Designing an antibody Fv against an AlpA family phage regulatory protein

The target was an AlpA family phage regulatory protein from Pseudomonadaceae: MTDLSIHRAKGAVEVRLVRIQELLDLTGLSRSSAHRLMKSDATFPKPVKLSDSKARNAPVAFVLSEVQAWIQGRIEAREEGR

The starting heavy chain (HC) and light chain (LC), each numbered sequentially, were: VH: EVKLLESGPGLVQPSQTLSLTCTVSGFLLTIFGVSWVRQPPGKGLEWIAAIQYDGGKSYNSALKSRLSINRDTSKSQVFLKMNSLQTEDTAIYFCTRGRPRFGPDYWGPGTMVTVSS VL: DIQMTQSPPSLSASLGDKVTITCQASQDVGKYLAWYQQKPGKAPRQLIRYASSRHLGTPSRFSGSGSGRDFSFSISNVASEDIASYYCLQHKSLMTFGAGTKLEIK

The two are predicted to dock like this:
Amino acid sequence: MTDLSIHRAKGAVEVRLVRIQELLDLTGLSRSSAHRLMKSDATFPKPVKLSDSKARNAPVAFVLSEVQAWIQGRIEAREEGR
Amino acid sequence: EVKLLESGPGLVQPSQTLSLTCTVSGFLLTIFGVSWVRQPPGKGLEWIAAIQYDGGKSYNSALKSRLSINRDTSKSQVFLKMNSLQTEDTAIYFCTRGRPRFGPDYWGPGTMVTVSS
Amino acid sequence: DIQMTQSPPSLSASLGDKVTITCQASQDVGKYLAWYQQKPGKAPRQLIRYASSRHLGTPSRFSGSGSGRDFSFSISNVASEDIASYYCLQHKSLMTFGAGTKLEIK
Repeated sequence: MTDLSIHRAKGAVEVRLVRIQELLDLTGLSRSSAHRLMKSDATFPKPVKLSDSKARNAPVAFVLSEVQAWIQGRIEAREEGR
Repeated sequence: EVKLLESGPGLVQPSQTLSLTCTVSGFLLTIFGVSWVRQPPGKGLEWIAAIQYDGGKSYNSALKSRLSINRDTSKSQVFLKMNSLQTEDTAIYFCTRGRPRFGPDYWGPGTMVTVSS
Repeated sequence: DIQMTQSPPSLSASLGDKVTITCQASQDVGKYLAWYQQKPGKAPRQLIRYASSRHLGTPSRFSGSGSGRDFSFSISNVASEDIASYYCLQHKSLMTFGAGTKLEIK
């Protein structure tokens, strides 16, 4: 256990953003599968624009808690699909 | 595996303050939010308050002046206080898990609160 | 605040029927609308979320549609276990339940 977990205040919440590669690492998805899910799965995390740029390659990230909630939802679906 | 359980006083007198606790398991409060919803006997559902994964709070506008929602994420507990109780506050009180885009998905069994002299 | 008008308040159906319940929001709620089933003496159960997506374990005979202000919920092939009250919920801005629809089986 790291000192960071000990120093966090009770009830405090960190809103953390992750880039696409970390999302892939956390979920085990391929990049193409993640992009398909972003378009087709309403439960998948929505990208957050990191700038006001309208450029098509403008940087995006994802809210870590949304990624974790999606993963939890897949675990719950496994239990229901029995 | 996902469970929520409400606990409260059962019977309270008018003008007193209601304190309810929702104890959760199978998920983290830092990932999922919790709402309180009540249902007077024989009537429909009324949302009361929510606390989101990031600690953001919201309240039913008609009740807001009497409400306070808080949590202890390390104990997996969410707390609701409601001041100045009246007989119209008699209801079953539910806590429920949700996310902003999907609303409440898992519910506790509810706890009955009766406000009577 | 956003009001939800749910219709009808009660509904009687025969086994095998298709029934439809509607909700109208006073303001645009996008797709932030869910549908709940509540059997007598029980907690509500989410059936539909994000207007049309079935929640885990929801039978396929339950469906939802709509966006914006007008939403529909349907039960095809109504069964005896569908006796319940049904509620819509908008959660775009705060949360507001519809008044509910009580489904009875003839």

All structures and outcomes here were computed, and none was measured in an experiment.

The first design combined HC R99Y, HC Y106R and LC L56W, and was predicted to bind better than the start. In CDR-H3, Y106 had only grazed target E76, whereas the arginine formed salt bridges with E76 and E80. HC Y99 touched target A69 less than R99 had, and LC W56 kept only A77 of the leucine's contacts with target E76, A77 and E80. The charge pairing was the likeliest source of the gain, though it was not isolated. All three edits were kept.

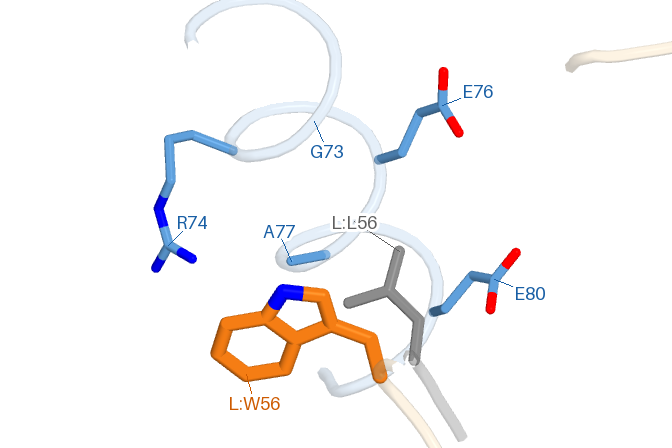
LC L56W beside target E76, A77 and E80, with the old side chain gray, the new one orange and target residues blue. Throughout, dashed lines are the polar contacts of just the one model drawn; only those that persist from model to model count as bonds in the text.

With HC I31V, LC Y32R and LC R49Q, predicted affinity fell. The valine in CDR-H1 still rested on target Q68 and A69. LC position 32 lost a faint contact with target K46, and framework position 49 still only brushed target T43. Such small changes did not explain the decline, and the edits were dropped.

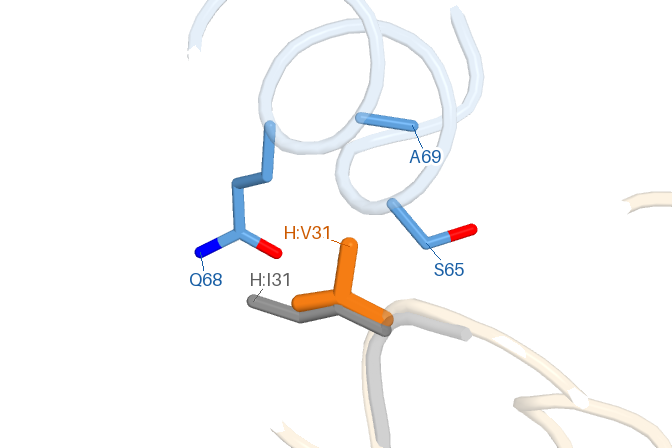
HC I31V with target S65, Q68 and A69.

Next came HC F32N with HC G55R, a pair strongly disfavored by the calculation. F32 had lain against target A69 and Q72, while G55 had no lasting contact. The variant could not be placed reliably. A small polar amide may have been a poor substitute for the ring, but either edit could have been responsible.

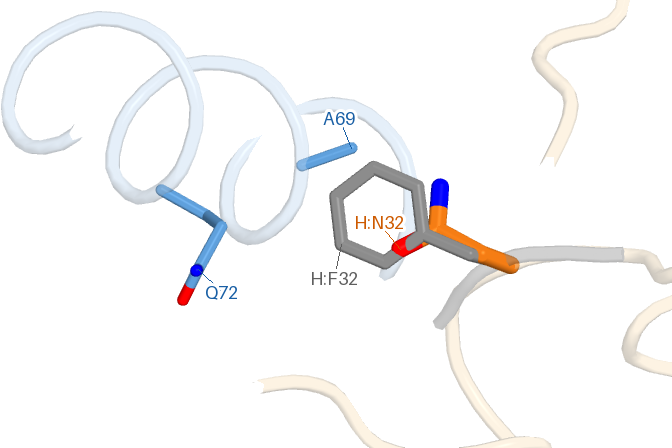
HC F32N, laid onto the earlier design's pose, with target A69 and Q72.

Together, HC G55W, HC R97L and LC W56K were expected to reduce affinity sharply, and again the binding geometry was uncertain. Leucine could not replace the salt bridge from R97 to target E76, and lysine removed the ring lying on target A77. Design 1 remained the best design so far.

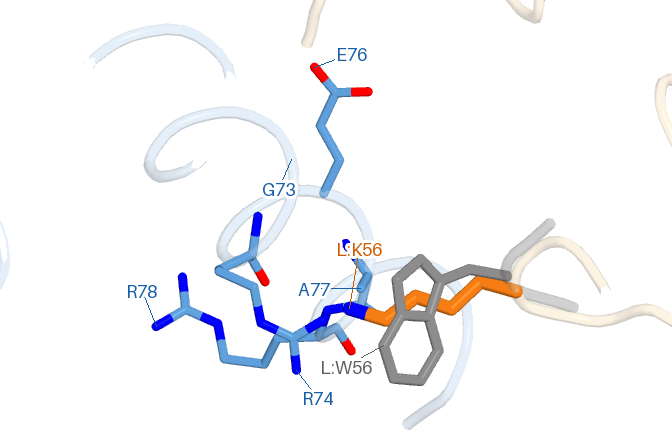
LC W56K, laid onto the earlier design's pose, with target G73, E76 and A77.

Design 5 introduced HC Y53F and LC Y32E, and predicted affinity rose. In CDR-H2, the tyrosine had contacted target V63 and S65, and phenylalanine reached V15 as well. Shedding the hydroxyl plausibly suited those two greasy valines. LC E32 made no lasting contact, where the tyrosine had grazed target K46. Both edits went forward in the new best design so far.

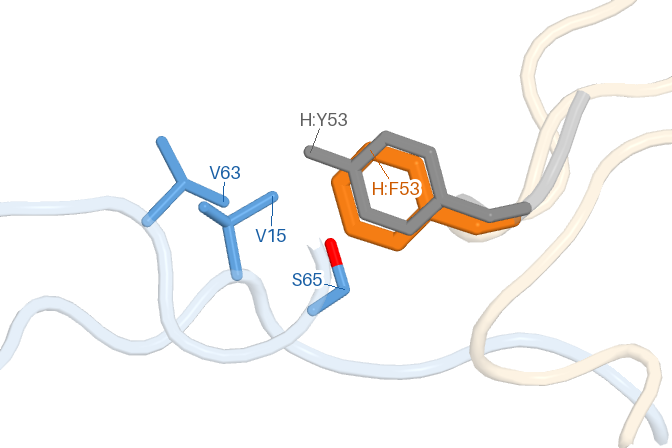
HC Y53F with target V15, V63 and S65.

HC D54L with HC Y99K was predicted to bind far worse than design 5. There, D54 had lightly touched target V13 and V15, while Y99 hydrogen-bonded to the backbone of target A69 and lay over G73. Losing a ring that covered such small residues may have mattered, but the variant gave no trustworthy complex to inspect.

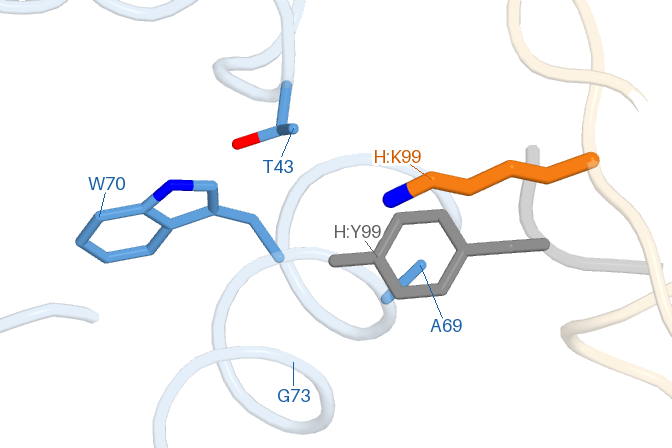
HC Y99K with target T43, A69, W70 and G73.

The calculation disfavored the next pair, the reversions HC F53Y and LC W56L. Of target V15, V63 and S65, the tyrosine kept only S65. In design 5, the CDR-L2 tryptophan had spread across target G73, E76, A77 and E80, but leucine reached only A77. Both patches shrank, so their shares of the loss could not be separated.

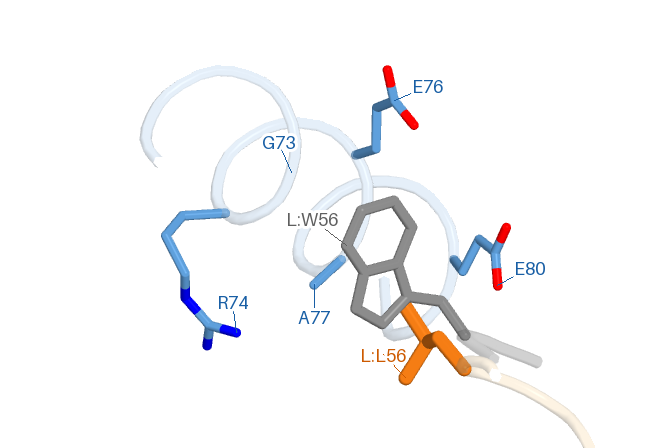
LC W56L with target G73, E76, A77 and E80.

Design 8 carried only HC R97Q, and predicted affinity fell steeply. Glutamine is polar but neutral, so it could not preserve the salt bridge to target E76, and no dependable binding geometry emerged. This single edit tied the loss to R97, probably through its charge and reach.

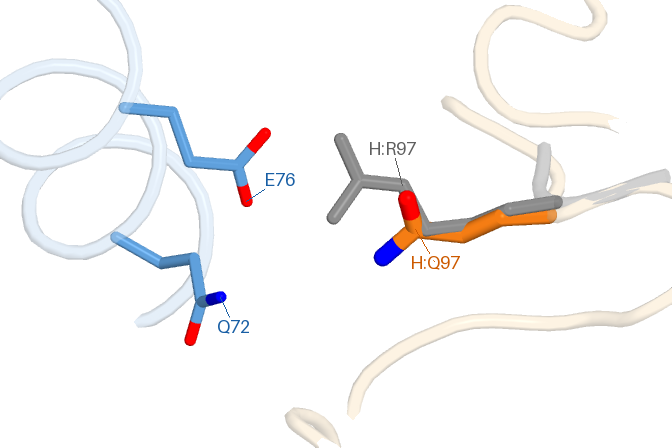
HC R97Q, laid onto the earlier design's pose, with target Q72 and E76.

HC I31A and HC R106K together were expected to reduce affinity greatly. Alanine only skimmed target Q68 and A69, where isoleucine had packed. Lysine kept the salt bridge to target E80 but lost E76, and LC W56 lost its contact with E80. Arginine's broad, branched tip may be better at spanning two carboxylates.

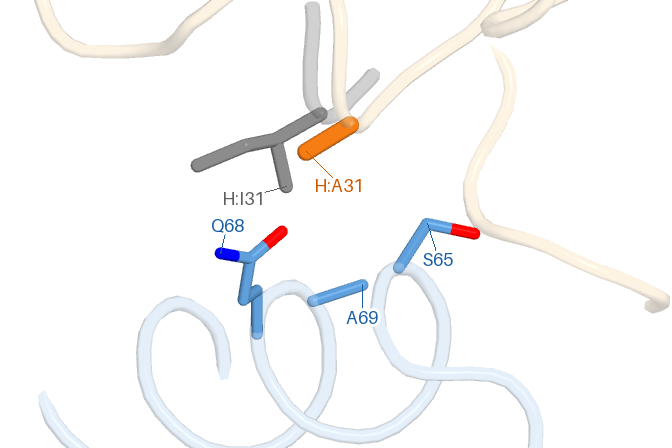
HC I31A with target S65, Q68 and A69.

Design 10, with HC F32Y, HC R101W and LC R49K, was heavily disfavored and could not be positioned with confidence. The F32 and R49 edits were conservative. R101, however, had hydrogen-bonded to the backbone of target A42, T43 and F44, leaned on K46 and paired with E66. Tryptophan could hardly reproduce that network, making it the main suspect.

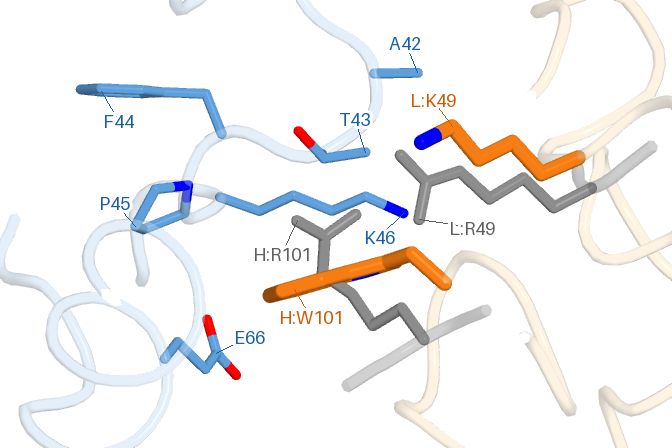
HC R101W and LC R49K with target A42, T43, F44, K46 and E66.

After HC F53D and HC Y99L, predicted affinity fell a long way. Aspartate hydrogen-bonded to target S65 but abandoned V15 and V63. Leucine touched target A69 without the tyrosine's hydrogen bond or its G73 contact. HC P100, HC R101 and LC W56 also lost contacts, and one new hydrogen bond apparently could not compensate.

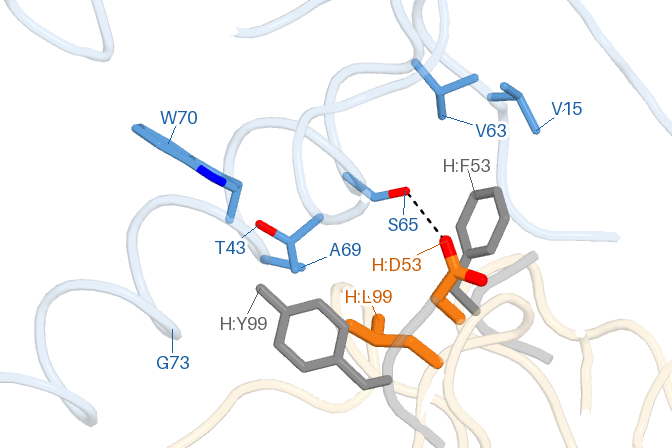
HC F53D and HC Y99L with target V15, V63, S65, A69 and G73.

A design with HC Y99V and HC F102K was predicted to bind much worse. The short valine made no lasting contact, and lysine kept target T43 but lost A42. HC R101 also lost its hydrogen bond to A42, while LC W56 left target G73 and E76 and picked up G81. This suggested that the effects spread beyond CDR-H3.

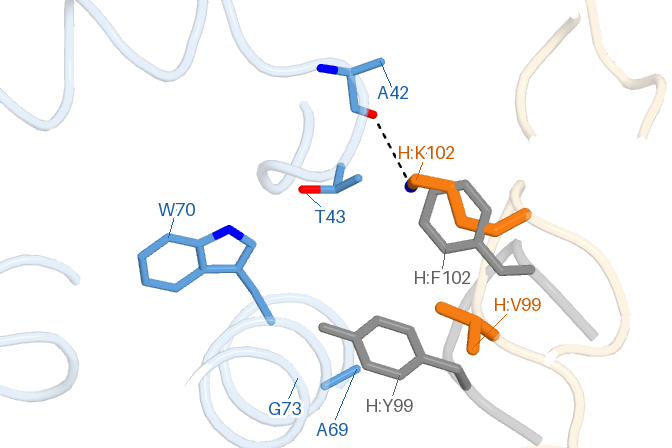
HC F102K and HC Y99V with target A42, T43, A69 and G73.

The calculation strongly disfavored HC F32M, HC R97Y and LC W56Y in combination, and yielded no reliable complex. The edits replaced the ring on target A69 and Q72, the charge facing E76 and the broad indole over A77. Given design 8, losing R97 may have been enough.

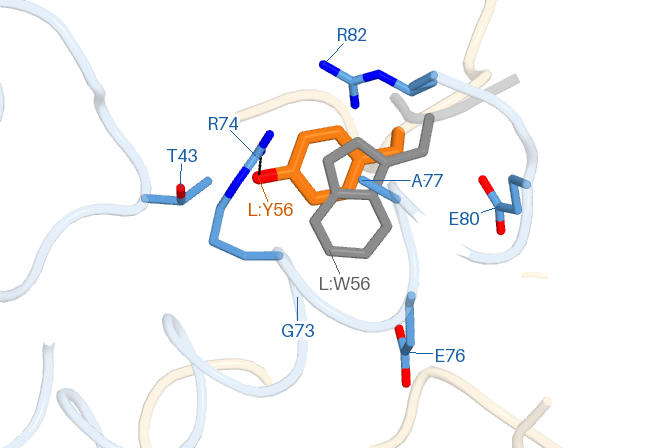
LC W56Y with target G73, E76, A77 and E80.

Design 14 changed CDR-L2 through LC Y50Q and LC W56F, and predicted affinity dropped sharply. Glutamine lost the tyrosine's contact with target A42. Phenylalanine left the stretch from target G73 to E80 and merely brushed R82, so an aromatic ring alone did not seem to secure that patch.

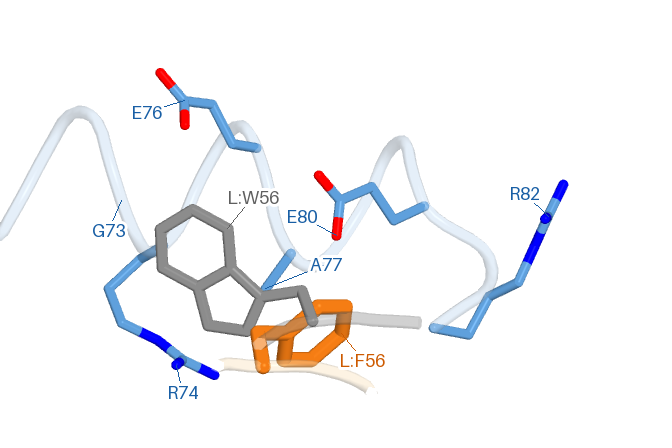
LC W56F with target G73, E76, A77, E80 and R82.

HC F32W on its own was expected to reduce affinity. The larger ring kept target A69 and Q72 and added a hydrogen bond to Q72, while HC Y99 gained packing on A69. But HC R101 lost its bond to target A42, and LC W56 lost E76. The extra bulk may have nudged the interface. Design 5 was still the best design so far.

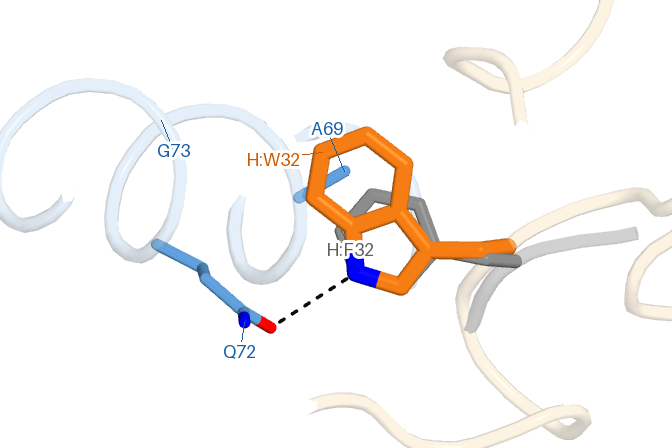
HC F32W with target A69, Q72 and G73.

HC F102L, also made alone, was predicted to bind far better, and was kept. Leucine covered target A42 and T43 as phenylalanine had. Nearby, HC Y99 moved its hydrogen bond from the backbone of target A69 to that of T43, and packed against both. The smaller side chain plausibly let CDR-H3 settle more snugly, even though HC R101 gave up its bond to A42.

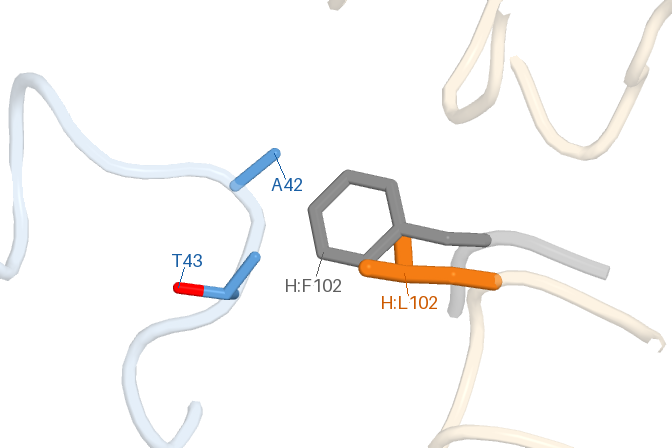
HC F102L with target A42 and T43.

That design was the best overall, confidently modelled and predicted to bind far better than the start. It carried HC Y53F, R99Y, F102L and Y106R, with LC Y32E and L56W.

Its sequences were: VH: EVKLLESGPGLVQPSQTLSLTCTVSGFLLTIFGVSWVRQPPGKGLEWIAAIQFDGGKSYNSALKSRLSINRDTSKSQVFLKMNSLQTEDTAIYFCTRGYPRLGPDRWGPGTMVTVSS VL: DIQMTQSPPSLSASLGDKVTITCQASQDVGKELAWYQQKPGKAPRQLIRYASSRHWGTPSRFSGSGSGRDFSFSISNVASEDIASYYCLQHKSLMTFGAGTKLEIK

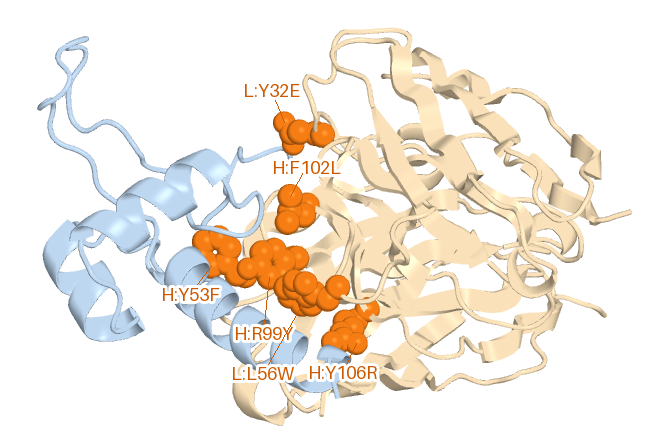
The whole final complex, with the target pale blue, the binder pale orange and side chains that differ from the start as orange spheres.

So what did this target want? The predictions favored arginines facing its acidic residues: HC R97 at E76, HC R106 at E76 and E80, and HC R101 at E66 and the backbone of F44. Around them, they favored well-fitted hydrophobic and aromatic groups: HC I31 and F32 on the helix around A69, HC F53 on V15 and V63, HC Y99 between T43 and A69, HC L102 and LC Y50 at A42, and LC W56 from G73 to E80.

They disfavored designs that replaced those arginines, put charges on the packing sites or shrank LC W56. Extra bulk did not help at HC 32, and leucine outdid phenylalanine at HC 102. Only HC positions 32, 97 and 102 were edited alone, so the other preferences were inferred from combined edits.